# Interface edits in a minibinder against a Geotoga petraea Crp/Fnr family regulator

The surface covered by the binder, on a Crp/Fnr family transcriptional regulator from Geotoga petraea, had two main parts. One consisted of strands and loops bearing aliphatic and aromatic side chains, and the other was a helical face where hydrophobic residues lay among lysines and small polar groups. All structures and binding outcomes described here were computed, and none came from measurement.

Target sequence: MSQVSKIPLFKNLTVEEIKSLTLENSFKSVDFEKNSVIKNRGEKLDHLMVLLFGEVKTEMSDFNGKVIQIEKMSSPTMLAIGFVFQKNNVLPVDIITTKKSSVLFIKKDSLIEFSCKKKDFLENLLNHIGSKMNFLSQKLWITSLKTIREKILFYLLQLYNQNNHKEQFEMPVKIEELSLLFGVTRPSLSRTLSELEKEGYFQREGKTINLNIIKLREHDYNMV

Starting sequence of the 64-residue minibinder: MTYEEFAKKRIPKTPEEAFQYLQYMLASGASPESLKNPGFNKAVERAVKTFKENGVDPRKVPLF

Each candidate was made from, and compared with, the parent, meaning the best design at that point. Edits were made only in the binder and were carried forward only where stated.

## The helical face and the loop around target Phe63

Modeling suggested that, with lysine in place of Leu35 and leucine in place of Phe40, the binder lost much of its affinity. Both original residues had rested against target Phe135 and Lys139, with Leu35 also reaching target Leu180 and Leu181, and Phe40 reaching target Leu136. The candidate could not be placed reliably on the target. Adding charge to this largely hydrophobic cluster and removing an aromatic ring could each have been harmful, but their effects were not separated.

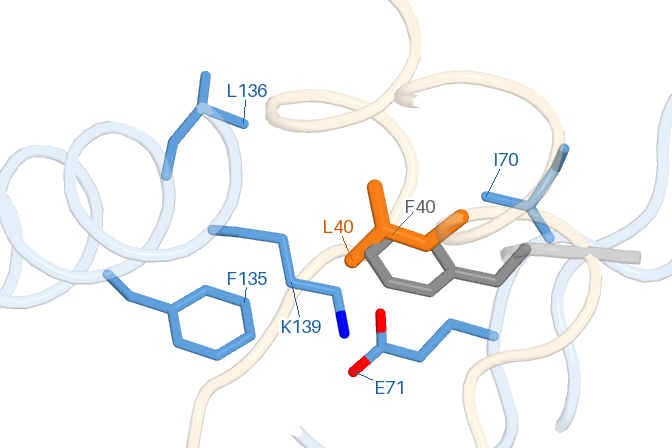
Leucine in place of binder Phe40, with the old side chain gray, the new one orange, and target residues including Phe135, Leu136 and Lys139 blue. Throughout, dashed lines are the polar contacts of just the one model drawn; some don't hold up in repeat predictions, and the text doesn't count them.

Set against the parent, the candidate with leucine in place of Arg10 and methionine in place of Tyr21 was predicted to bind more tightly. Arg10 had only grazed target Phe63, whereas leucine lay against target Asp62, Phe63 and Ile68. Tyr21 had met target Met60 and Phe63, but methionine made no lasting contact. The pose shifted, bringing binder Tyr3 and Phe6 onto target Ile70 and binder Glu17 onto target Phe63. Leucine plausibly suited this mostly nonpolar patch, although neither edit could be credited alone. Both were carried forward.

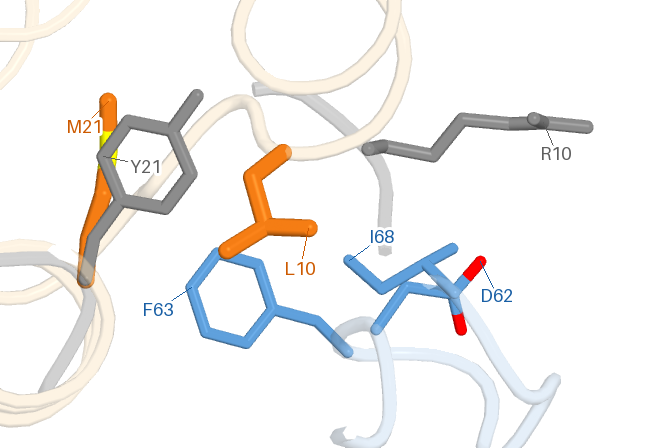
Leucine in place of Arg10 and methionine in place of Tyr21, with target Asp62, Phe63 and Ile68 and the old binder overlaid on the new pose.

The candidate with arginine in place of Asn41 was expected to lose affinity. Asparagine had formed a hydrogen bond to target Lys139, while arginine leaned on target Leu180 instead. An arginine side chain cannot accept a hydrogen bond from lysine and shares its charge, which probably made it a poorer partner.

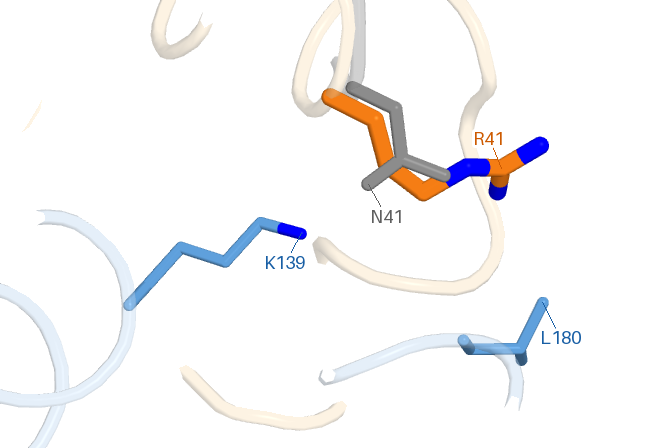
Arginine in place of Asn41, with target Lys139 and Leu180.

Assuming the binder acquired valine in place of Gln23, the modeled complex was far less stable. Glutamine had lain against target Phe83, but valine only brushed target Phe83 and Gln86. Binder Pro12 and Glu17 also left target Phe63, and binder Tyr24 lost its hydrogen bond to the backbone of target Ser61. The short, branched valine may have lacked reach and fitted the second helix less well.

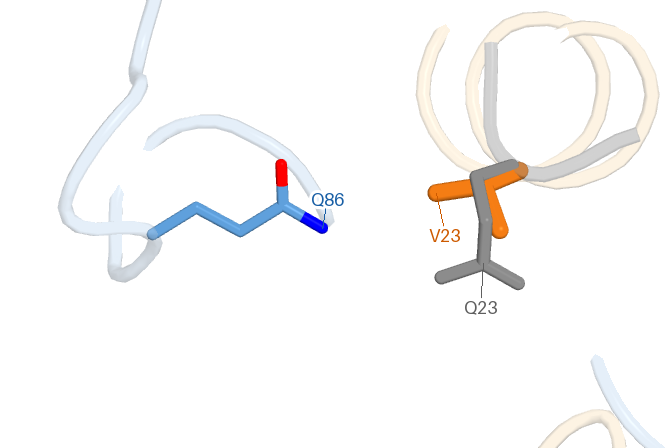
Valine in place of Gln23, with target Gln86 and the old binder overlaid on the new pose.

## The target helix from Lys139 to Ser144

Modeling suggested that, with tyrosine in place of Asn41, the binder suffered a large loss of affinity. The ring touched target Lys139 but did not preserve the hydrogen bond, and binder Gln23 lost contact with target Phe83. Both replacements at position 41 had thus given up the same bond, suggesting that a compact acceptor was worth more there than added bulk.

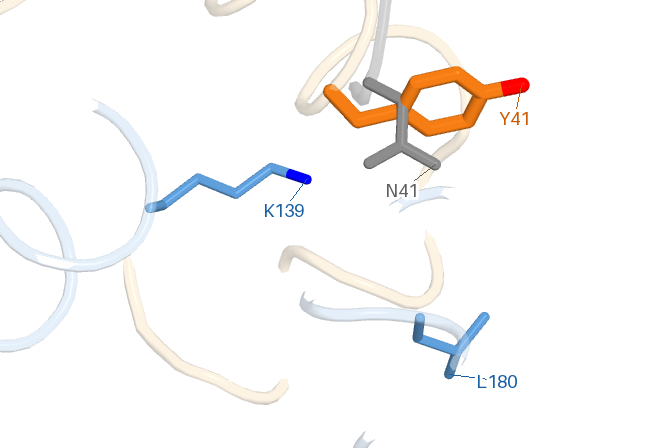
Tyrosine in place of Asn41, with target Lys139 and Leu180.

Relative to the parent, the candidate with glutamine in place of Val48 was predicted to bind far more weakly. Glutamine still met target Thr143 and Ser144, as valine had. However, binder Lys52 lost its packing and hydrogen bond with target Ser144 and ended up near the like-charged target Lys146. The longer, polar side chain may have been costly to bury and may have displaced its neighbor.

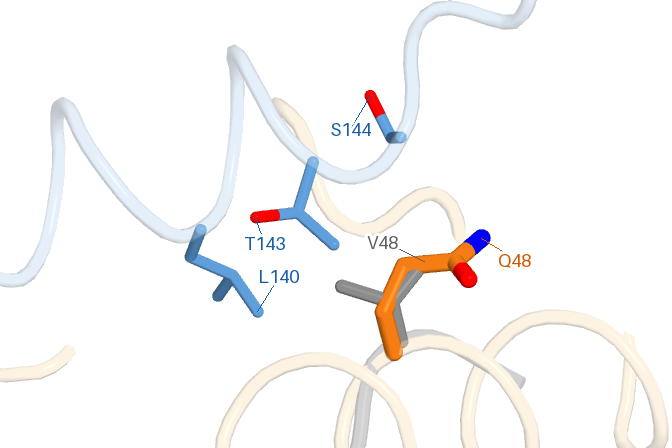
Glutamine in place of Val48, with target Leu140, Thr143 and Ser144.

The candidate with alanine in place of Arg59 was computed to lose affinity. Contact with target Trp141 persisted, but a methyl group presumably covered less of the indole ring than arginine had. Elsewhere, binder Gln23 parted from target Phe83, and binder Phe64 from target Gln86.

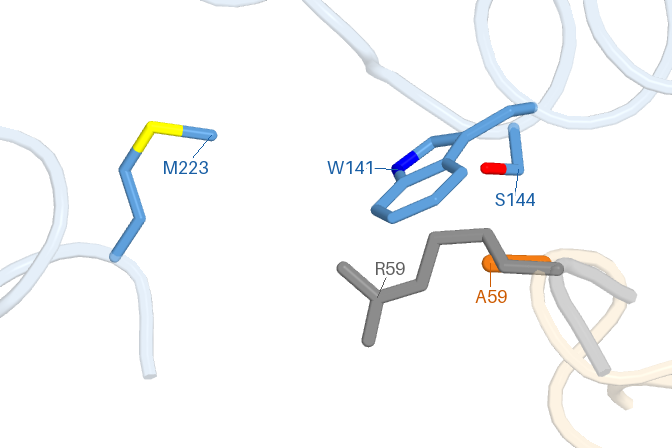
Alanine in place of Arg59, with target Trp141, Ser144 and Met223.

## Around target Phe63 and Leu140

Once the binder acquired alanine in place of Pro12 and aspartate in place of Glu17, the complex was predicted to be less stable. Both original residues had touched target Phe63, and neither replacement kept a consistent target contact. The smaller side chains probably fell short of the ring, though the share of each edit remained unknown.

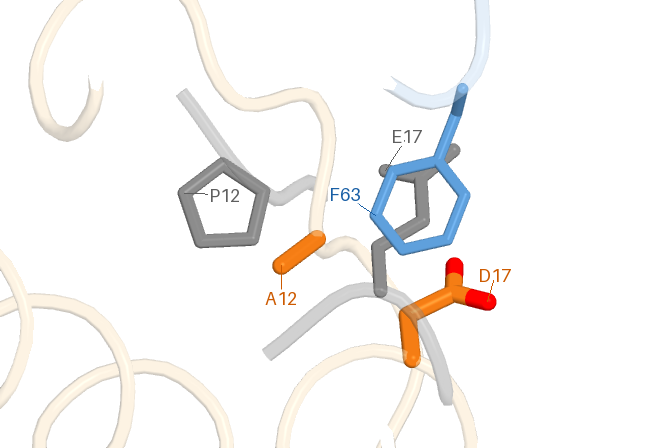
Alanine in place of Pro12 and aspartate in place of Glu17, with target Phe63.

Modeling indicated that, with isoleucine in place of Val48, the binder lost affinity. Isoleucine kept the contacts with target Thr143 and Ser144 and added target Leu140, while binder Glu45 came away from target Thr143. Together with the glutamine result, this suggested little room for side chains larger than valine, even hydrophobic ones.

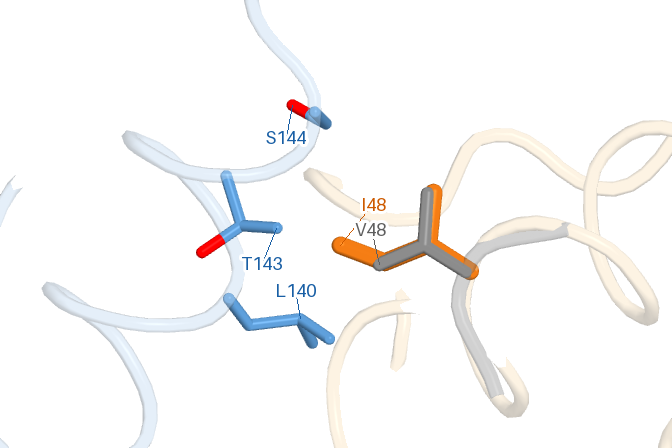
Isoleucine in place of Val48, with target Leu140, Thr143 and Ser144.

## The target strand at Ile70 and the patch at Phe83

Compared with the parent, the candidate with glycine in place of Thr2 was predicted to bind more tightly. Threonine had only skimmed target Glu71, and glycine made similarly faint contact with target Gln69 and Ile70. Next to it, however, binder Tyr3 gained a hydrogen bond between its backbone and that of target Ile70. Glycine's flexibility may have let the terminus settle along the strand, outweighing the lost contacts of binder Pro12 with target Phe63 and binder Tyr24 with target Ser61. This candidate became the parent.

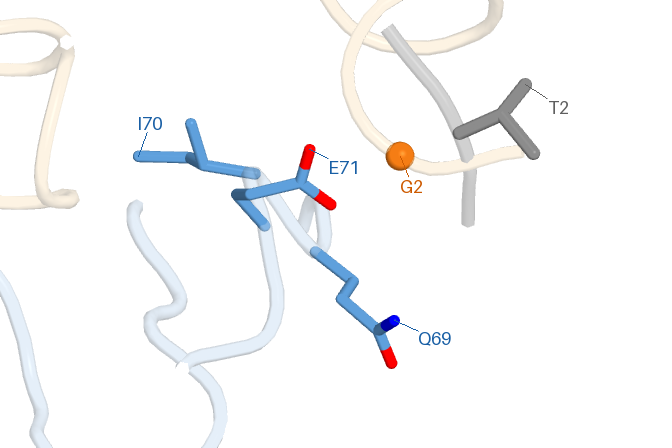
Glycine in place of Thr2, with target Gln69, Ile70 and Glu71.

The candidate with aspartate in place of Ile11 and phenylalanine in place of Gln23 was expected to lose affinity. Position 11 had no stable target contact before or after, while phenylalanine kept the contact with target Phe83 and added Gln86. Binder Glu5 gained a salt bridge to target Lys66, but binder Tyr3 lost its backbone bond and binder Tyr24 left target Ile70 and Val93. These losses may have dominated, although they could not be assigned to either edit.

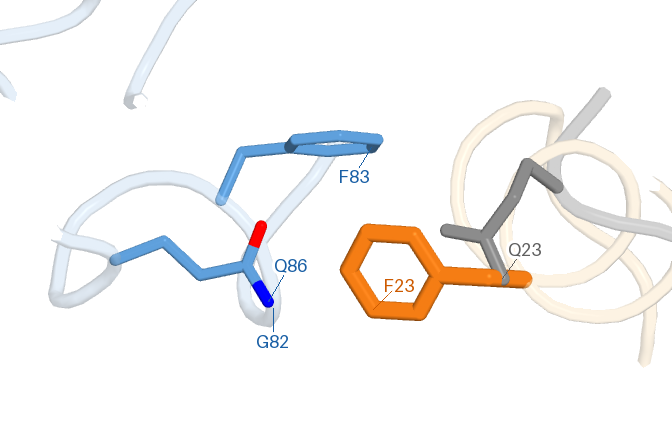
Phenylalanine in place of Gln23, with target Gly82, Phe83 and Gln86.

Assuming the binder acquired aspartate in place of Tyr24, isoleucine in place of Pro32 and valine in place of Leu63, the modeled complex was much less stable. Tyr24 had spanned target Met60, Ile70, Pro92 and Val93, whereas aspartate sat against target Phe83 and Pro92. Position 32 stayed on target Phe135, and position 63 exchanged target Leu136, Ser137 and Leu140 for Met133. A carboxylate on a nonpolar surface was a likely liability, but no candidate tested it alone.

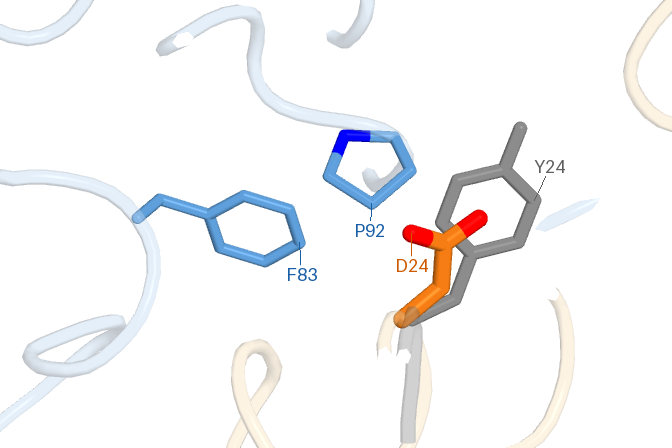
Aspartate in place of Tyr24, with target Phe83 and Pro92 and the old binder overlaid on the new pose.

Modeling suggested that, with leucine in place of Tyr3 and tyrosine in place of Lys9, affinity fell sharply. Tyr3 had packed against target Ile70 and Glu71 in addition to making its backbone bond, and Lys9 had lain against target Ile68. Neither replacement held a steady contact, so the pair appeared to loosen the first helix from the strand.

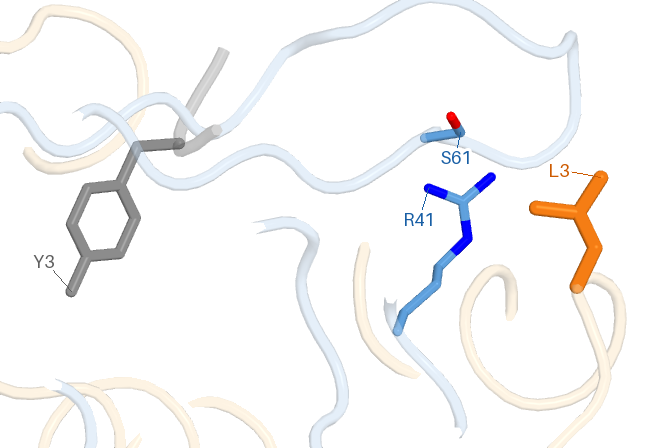
Leucine in place of Tyr3, with target Arg41 and Ser61 and the old binder overlaid on the new pose.

Set beside the parent, the candidate with phenylalanine in place of both Tyr3 and Leu10 was predicted to bind about equally well. Phe3 stayed on target Ile70 and Glu71 without the backbone bond, while the backbone of binder Gly2 gained a hydrogen bond to target Glu71. Phe10 retained leucine's contacts with target Met60 and Phe63 and added Ile68. The tyrosine hydroxyl therefore seemed dispensable in this combination. The parent was retained.

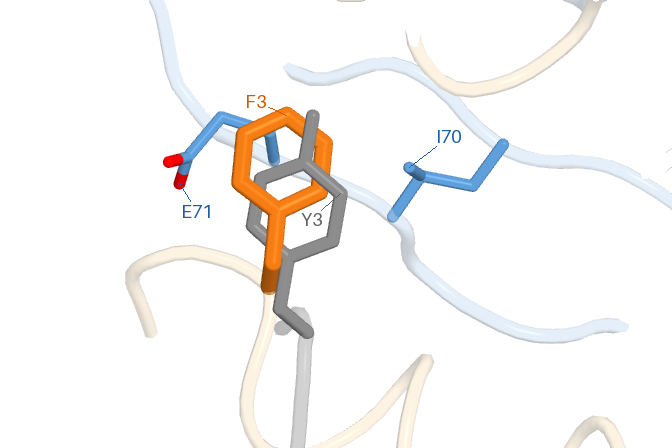
Phenylalanine in place of Tyr3, with target Ile70 and Glu71.

## The interface edge at target Ser144 and Lys146

The candidate with aspartate in place of Asn37, glutamate in place of Lys52 and lysine in place of Pro62 was predicted to gain affinity. Lys52 had touched target Ser144 and bonded to its backbone, whereas glutamate formed a salt bridge with target Lys146. Position 37 lost a marginal contact with target Glu71, and position 62 had no persistent contact in either form. At the strand, a backbone bond between binder Gly2 and target Glu71 replaced that between binder Tyr3 and target Ile70. Charge pairing offered the simplest explanation, though it was not isolated. All three edits were kept.

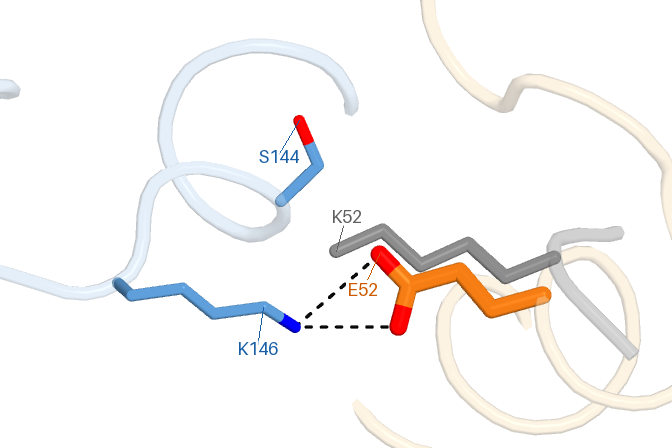
Glutamate in place of Lys52, with target Ser144 and Lys146.

## The whole interface

That candidate was the best overall, carrying Gly2, Leu10, Met21, Asp37, Glu52 and Lys62. Its interface was modeled with confidence, and it was predicted to bind far better than the starting design.

Final sequence: MGYEEFAKKLIPKTPEEAFQMLQYMLASGASPESLKDPGFNKAVERAVKTFEENGVDPRKVKLF

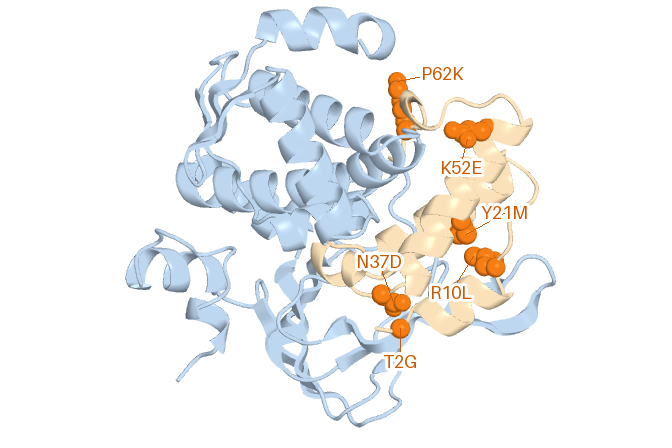
The final complex, with the target pale blue, the binder pale orange and side chains that differ from the start as orange spheres.

Along the target's strands and adjoining patches, the predictions favored a flexible binder residue at position 2, an aromatic ring at 3, and leucine or phenylalanine at 10. They also favored keeping binder Pro12 and Glu17 against target Phe63, Gln23 against target Phe83, and Tyr24 against target Met60 and Val93. Many of these preferences rested on combined edits.

On the helical face, the predictions favored hydrophobic binder residues at 35 and 40 around target Phe135, asparagine at 41 for target Lys139, a compact valine at 48, an acid at 52 near target Lys146, and arginine at 59 against target Trp141. Designs fared worse in the models when they put charge on the hydrophobic patches, enlarged binder positions 41 or 48, or shortened side chains that reached the target's aromatic rings.